User: A polyketide cyclase / dehydrase and lipid transport protein from Pedobacter offers a sheet surface where aromatic and charged side chains mingle, bordered by a largely nonpolar loop. How can a helical minibinder of 64 residues satisfy both kinds of chemistry?

The target: MKKMMIWAFFLILGVSGGSGAYAQMAAATPIKWDLNKEVSFNMEQYRAWEILNSVDLLKIAANGYVSSIKVSDPAFPVGRDIVFSDGTKRSESITQLEHQHKFMNIAINKASLPKGVTSAEITIFTKSKGDKTNIQWGAVVKGNEEGKKAMISQLTAEFDAYIAGFEKMTKSIPAAKLN

The starting binder: MKELLEALETYLERSQPFLQHMADEIEDVGGSDPALIKEFEREFQRYQRMRAIYEALKREEERQ

Backbone model:
């Protein structure tokens, strides 16, 4: 007996059952975020996505927290090297990039993980809310307690900087002020 | 089979957020986008197949 037949039955019921069925199917194994920041911004989704998906615009959105972002490998999974304003460095890989869904997943390269951390992954969701955009930065960190705390602290500061930068960009006329 | 189990676990963990995102997109438009629903169904069926394989291999590993 194919295990798929049971799940196919749920999908059929979900399509005919109403608006909440798909969320129930996807939420059967809910994600436990170690860090989760969700903020609505006064900008259109395509604009928010342009900022998130461009190293130049993302550096601007980092609000002085990031000194440089460079593409180290343009082949998928796309490699990026970040230099933070305090001089520390991180290498990361875009492991999923969905332009149609304005969704991405980023894995921090093993060499850049703090001691005691075995993996750190960042997921970025954008959702249109009329003429506004909801952006969610989620992170899952695996490792020992001390390493996880260090990684979460670093990501919290980074995400807070992005949030502050997005707020500034919603208040500016981008073409005149972003260069 | 340790490498295969790790690869499957990685796939499953990365697929969950994307499936949740697509489900939210479907709900945001009240299920009115058939192409989006079809894309979700394809990705969800793949996830279910890979999860079934992963669970079967985990049971086999535990018997060893």
């Amino acid at each position: 007996m194919k295990k798929m037949m049971i799940w196919a039955f749920f999908l059929i019921l979900g399509v005919s059952g109403g608006s909440g069925a798909y969320a129930q199917m996807a939420a059967a194994t809910p994600i436990k975020w170690d860090l989760n920041k969700e903020v609505s911004f006064n900008m259109e989704q395509y604009r928010a996505w342009e900022i998130l998906n461009s190293v130049d615009l993302l550096k601007i959105a980092a609000n002085g927290y990031v000194s440089s972002i460079k593409v180290s490998d343009p082949a998928f999974p796309v490699g990026r090297d970040i230099v933070f304003s305090d001089g520390t460095k991180r290498s990361e890989s875009i492991t999923q990039l969905e332009h149609q869904h304005k969704f991405m997943n980023i894995a921090i390269n093993k060499a850049s993980l703090p001691k005691g951390v075995t993996s750190a992954e960042i997921t970025i969701f954008t959702k249109s809310k009329g003429d506004k955009t909801n952006i969610q930065w989620g992170a899952v960190v695996k490792g020992n307690e001390e390493g996880k705390k260090a990684m979460i602290s670093q990501l919290t500061a980074e995400f807070d900087a992005y949030i502050a930068g997005f707020e500034k960009m919603t208040k500016s006329i981008p073409a005149a002020k972003l260069n | 089979m340790k490498e295969l189990l790790e690869a499957l676990e990685t796939y499953l963990e990365r697929s969950q957020p994307f499936l949740q995102h697509m489900a939210d997109e479907i709900e945001d438009v009240g299920g009115s986008d058939p192409a989006l629903i079809k894309e979700f169904e394809r990705e969800f069926q793949r996830y279910q197949r890979m999860r079934a394989i992963y669970e079967a291999l985990k049971r086999e590993e535990e018997r060893q």

Expert: It starts with its first helix across the sheet and its second beside the loop. All structures and effects here come from computation, not experiment.

User: Do Glu25→Leu and Ala56→Ser strengthen the binder's hold?

Expert: No, predicted binding gets much weaker. Leu25 still touches the target's His101 but cannot hydrogen-bond to it as glutamate does, and binder Asp24 loses its salt bridge to target Lys127. Position 56 makes no lasting contact, so Leu25 is the likelier cause. The starting binder remains the working design.

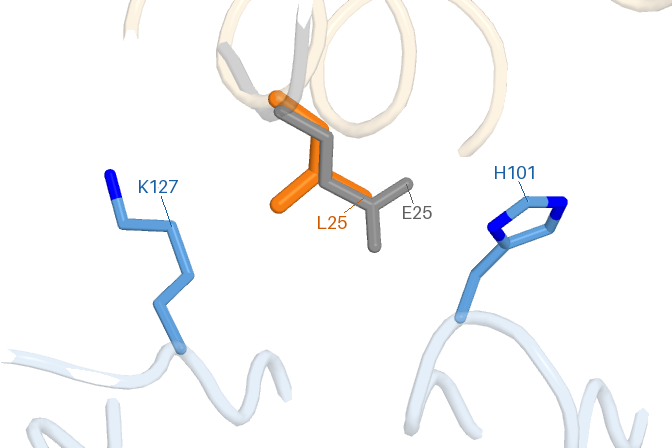
Glu25→Leu near target His101 and Lys127, with the old side chain gray, the new one orange and target residues blue. These views use one predicted model apiece and draw its polar contacts as dashes; the description keeps to bonds found in a majority of the models.

User: How does Gln16→Ala with Met22→Leu compare with the working design?

Expert: It is predicted to outperform it, and both substitutions carry forward. Ala16 keeps contact with target Ile31 and adds Thr29, while Leu22, like methionine, rests against target His101. Binder Gln20 and Tyr47 also reach the loop. A smaller residue 16 may allow a closer approach, but neither substitution is tested alone.

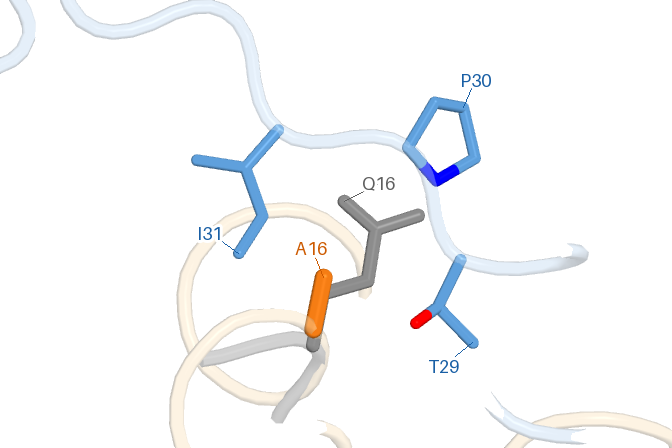
Gln16→Ala beside target Thr29, Pro30 and Ile31.

User: Do Glu9→Asp, Phe18→His and Glu41→Ser hurt binding?

Expert: Yes, the prediction is much worse, with no reliable bound arrangement. In the working design, Glu9 pairs with target Lys142, Phe18 lies against target Gln96, Glu98, His101 and Phe103, and Glu41 is peripheral. Shortening the acid or making the ring polar could each matter.

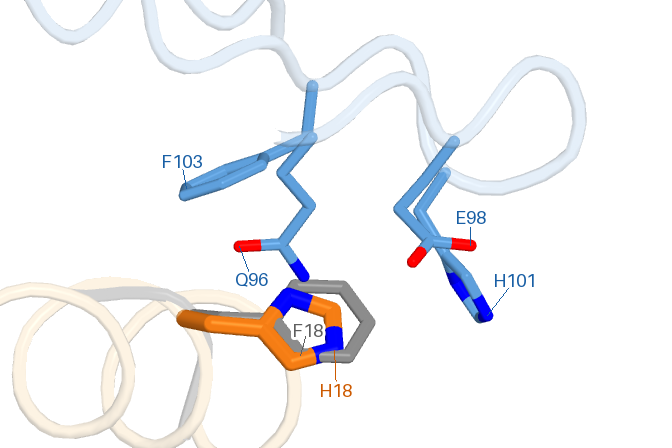
Phe18→His, overlaid on the earlier pose, with target Gln96, Glu98, His101 and Phe103.

User: Sort Glu9→Gly, Glu27→Lys and Glu39→Leu, taken together: stronger, weaker or no change.

Expert: Much weaker in the prediction, again without a trustworthy placement. The substitutions remove Glu9's salt bridge and Glu39's hydrogen bond to target His101, and reverse a charge near target Ser19. Their effects cannot be separated.

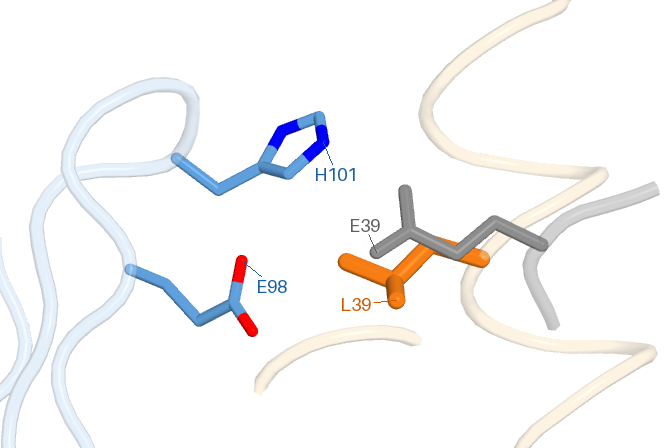
Glu39→Leu near target Glu98 and His101.

User: Does Glu13→Leu strengthen the hold?

Expert: Yes, it strengthens predicted binding and joins the working design. Residue 13 gives up a salt bridge to target Lys142 and nestles against target Val140 and Glu121, while binder Arg14 gains a backbone hydrogen bond with target Asn105. Covering nonpolar surface is apparently worth more here than the charge pair.

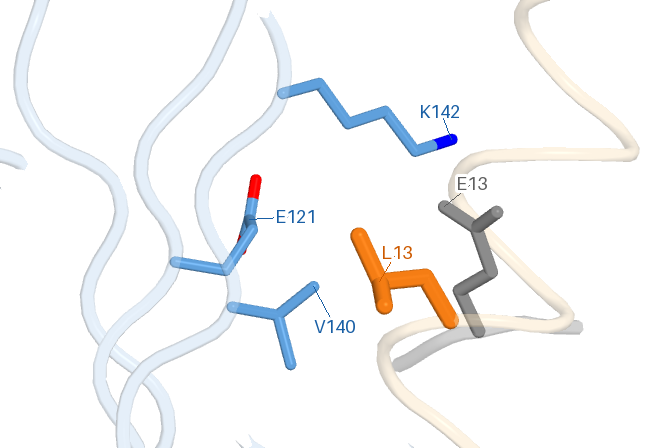
Glu13→Leu among target Glu121, Val140 and Lys142.

User: How does a design with Pro17→Ala, Ala23→Arg and Phe40→Tyr compare?

Expert: Its computed binding is better, so all three are kept. The binder shifts, and Ala17 retains proline's contacts with target Phe103 and Thr123 but leaves Ile31 and Trp33. Arg23 and Tyr40 trade contact with target Tyr22 for hydrogen bonds to the backbone of Met25 and Ala26, respectively. Removing proline may also steady the helix, though the credit cannot be divided.

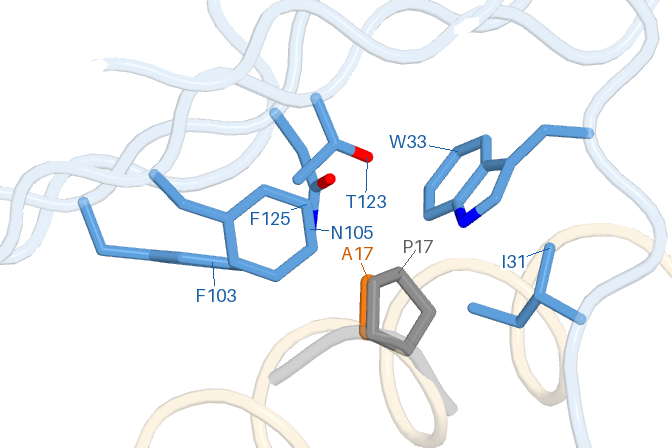
Pro17→Ala with target Ile31, Trp33, Phe103 and Thr123.

User: Does Phe18→His alone hurt binding?

Expert: Yes, predicted binding suffers badly. Histidine hydrogen-bonds to target Gln96 and still touches Phe103, but loses Glu98 and His101. The new bond seems a poor exchange for phenylalanine's broad nonpolar face. This substitution could also account for the earlier collapse of the design containing it.

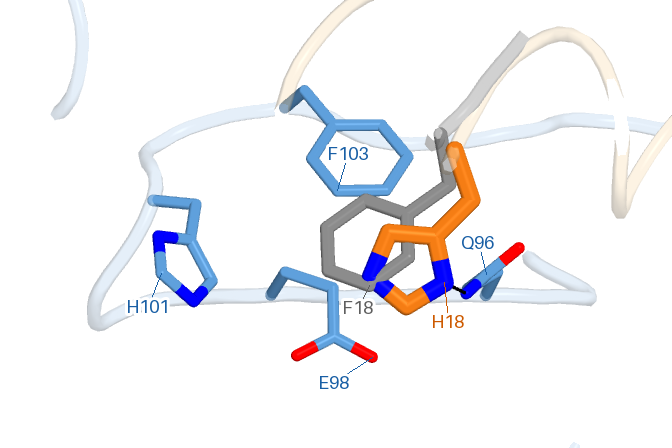
Phe18→His facing target Gln96, Glu98, His101 and Phe103.

User: Is Ala16→Gly stronger, weaker or no change?

Expert: No change is predicted. Alanine's methyl touches target Ile31, whereas glycine only grazes it and Ala28, so that contact seems to contribute little. Ala16 stays.

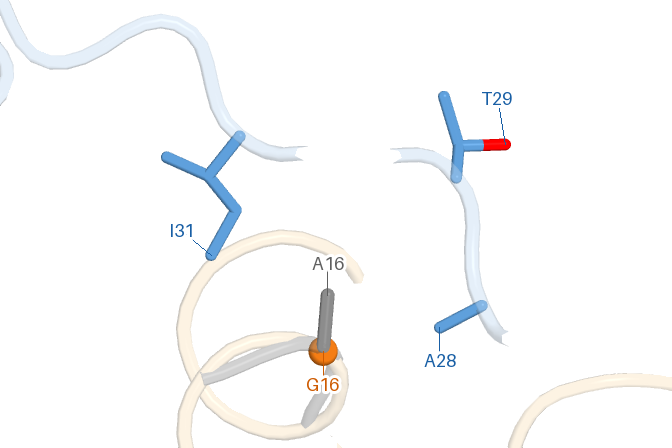
Ala16→Gly beside target Ala28, Thr29 and Ile31.

User: Do Arg23→Pro, Leu36→Pro and Phe44→Ile strengthen the hold?

Expert: No, modelled binding is far weaker and the placement becomes uncertain. Arg23 normally engages target Met25, Phe44 covers target Ala26 and Ala27, and Leu36 hardly reaches the target. Proline lacks the backbone hydrogen that helices rely on, so one in each helix may distort the binder itself.

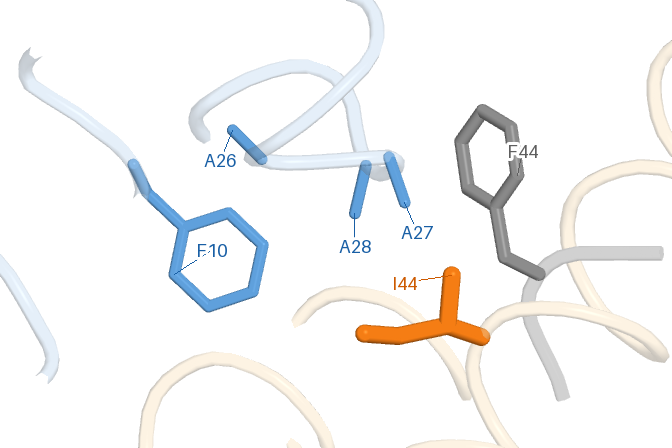
Phe44→Ile near target Phe10, Ala26, Ala27 and Ala28.

User: How does Ala17→Leu with Asp24→Asn and Arg51→Lys compare?

Expert: It falls short in the prediction. Leu17 reaches target Ile31 and Trp33 but loses Phe103, and binder Arg14 parts from target Asn105. Asn24 cannot form a salt bridge with target Lys127, while Lys51 preserves the hydrogen bond to target Thr29. Leucine's bulk may displace the helix, but it is not tested alone.

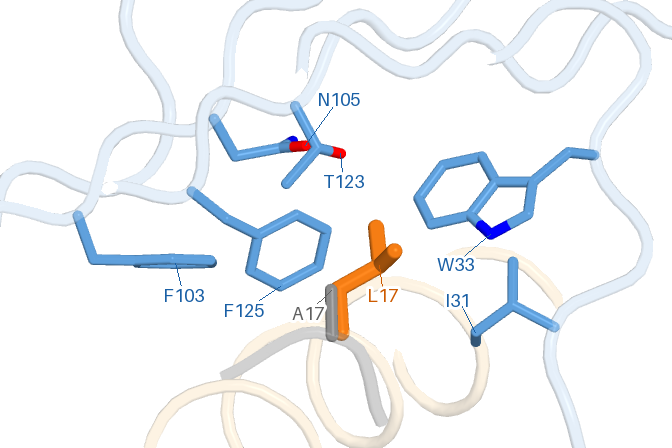
Ala17→Leu with target Ile31, Trp33, Phe103 and Thr123.

User: Do Gln48→Glu and Arg63→Ala hurt binding?

Expert: No, computed binding is essentially unchanged, and neither is adopted. Neither position has a lasting target contact before or after. The salt bridge to target Lys127 passes from binder Asp24 to Asp28.

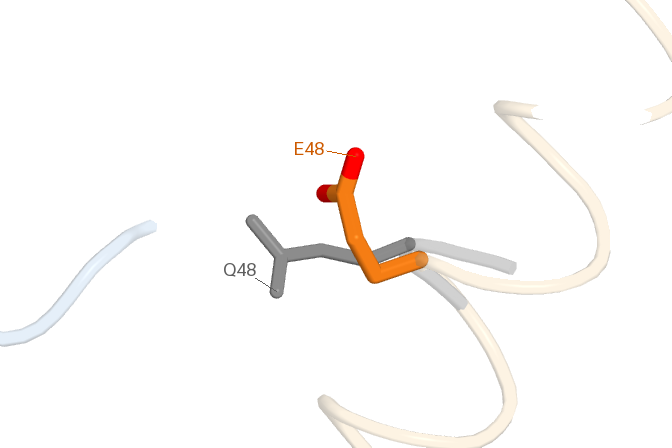
Gln48→Glu, with no target residue near enough to draw.

User: Which bin suits Arg23→Ile with Glu25→Ala: stronger, weaker or no change?

Expert: Weaker, by the prediction. Ile23 loses arginine's contact and hydrogen bond with target Met25, and Ala25 loses glutamate's with target His101. Both replacements are shorter and nonpolar, and either could be responsible.

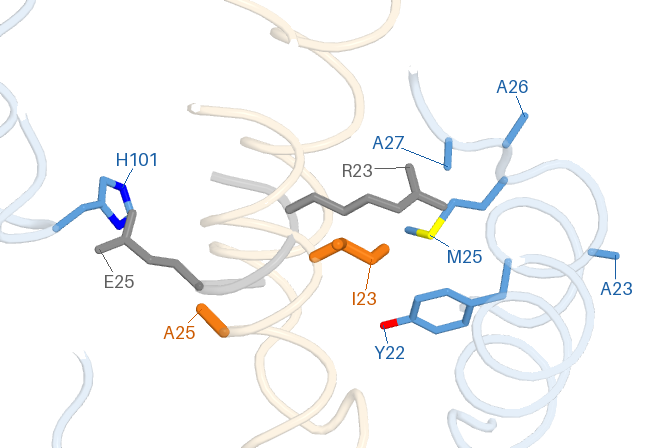
Arg23→Ile and Glu25→Ala near target Met25 and His101.

User: Does Arg23→Lys strengthen the hold?

Expert: No, predicted binding stays roughly where it is, and arginine remains. Lysine lies against target Met25 without the backbone hydrogen bond, suggesting that a long side chain suffices.

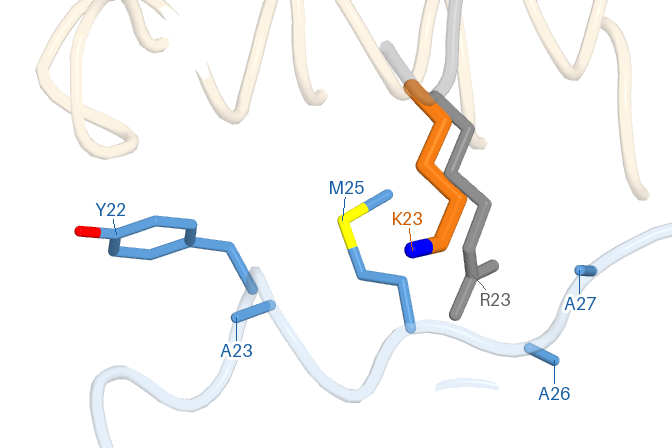
Arg23→Lys beside target Tyr22, Met25 and Ala26.

User: How does Glu39→Gln compare with the working design?

Expert: The predictions match closely, so Glu39 stays. Glutamine has less contact with target His101 but preserves the hydrogen bond, so the charge appears dispensable.

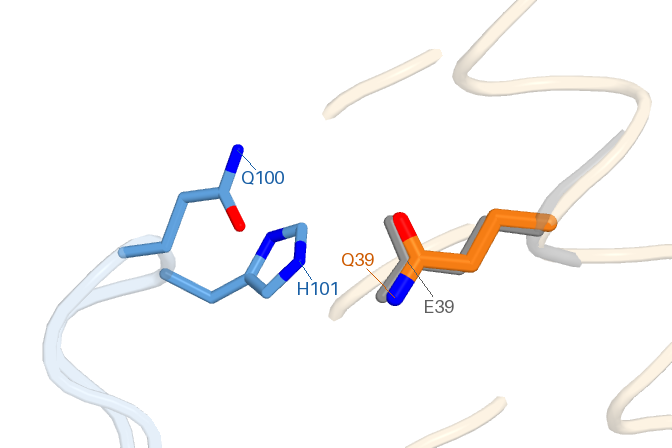
Glu39→Gln near target Gln100 and His101.

User: Do Leu22→Trp and Glu39→Asp hurt binding?

Expert: Yes, they hurt modelled binding. Trp22 touches target His101 as leucine does, but the shorter Asp39 no longer reaches it. Binder Arg14 and Ala17 also lose a hydrogen bond and a contact on the sheet. Lost reach, added bulk or both could explain this.

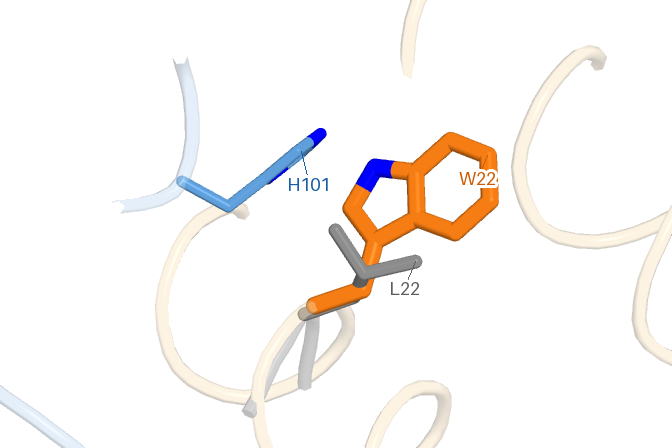
Leu22→Trp against target His101.

User: Sort Ala17→Gly, Phe18→Met and Gly31→Ser, taken together: stronger, weaker or no change.

Expert: Much weaker, as computed. Gly17 loses target Phe103 and Thr123, and Met18 keeps only Phe103 from the ring's former partners. Binder residue 31 stays marginal. The loss resembles that with Phe18→His, although glycine may also loosen the helix.

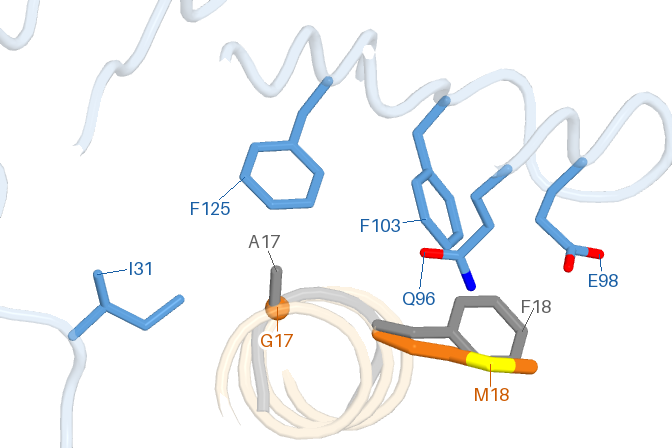
Phe18→Met and Ala17→Gly, with the old binder overlaid on the new pose, near target Ile31, Gln96, Glu98, Phe103 and Phe125.

User: Does Asp24→Gly strengthen the hold?

Expert: No, expected binding is about the same, and Asp24 stays. Glycine gives up the salt bridge and only brushes target Lys127. That pair seems dispensable, making its loss an unlikely explanation for earlier setbacks.

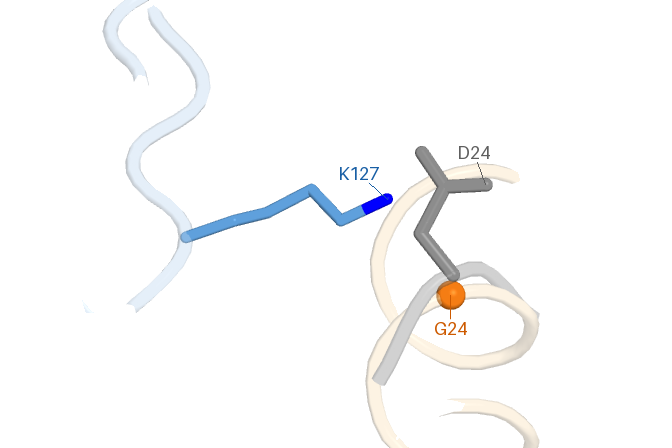
Asp24→Gly beside target Lys127.

User: Which design is best overall, and what does this target want?

Expert: The best carries Glu13→Leu, Gln16→Ala, Pro17→Ala, Met22→Leu, Ala23→Arg and Phe40→Tyr. It is predicted to bind far better than the start, with a confidently modelled interface.

Its sequence: MKELLEALETYLLRSAAFLQHLRDEIEDVGGSDPALIKEYEREFQRYQRMRAIYEALKREEERQ

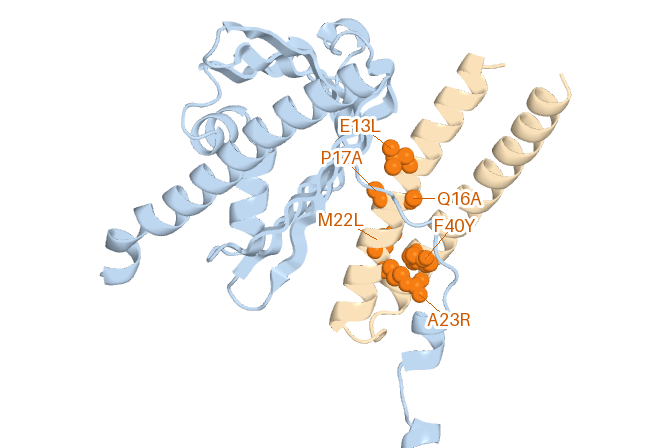
The final complex, with the target pale blue, the binder pale orange and the substituted side chains as orange spheres.

The predictions most clearly favor nonpolar contact on the sheet: phenylalanine at binder position 18 against target His101 and Phe103, and leucine at 13 against target Val140. Less certainly, they favor alanine at 17, a long side chain at 23 beside target Met25, and polar residues at 25 and 39 long enough to hydrogen-bond with target His101. Binder Arg14 and His21 also contact the sheet, and Tyr40, Phe44 and Tyr47 line the loop, but none is tested alone.

Binder positions 16 and 24 tolerate glycine, and the charge at 39 looks optional. The predictions argue against replacing Phe18 and, from combined substitutions only, against prolines within the helices, extra bulk at 17 or 22, and loss of the hydrogen bonds to target His101.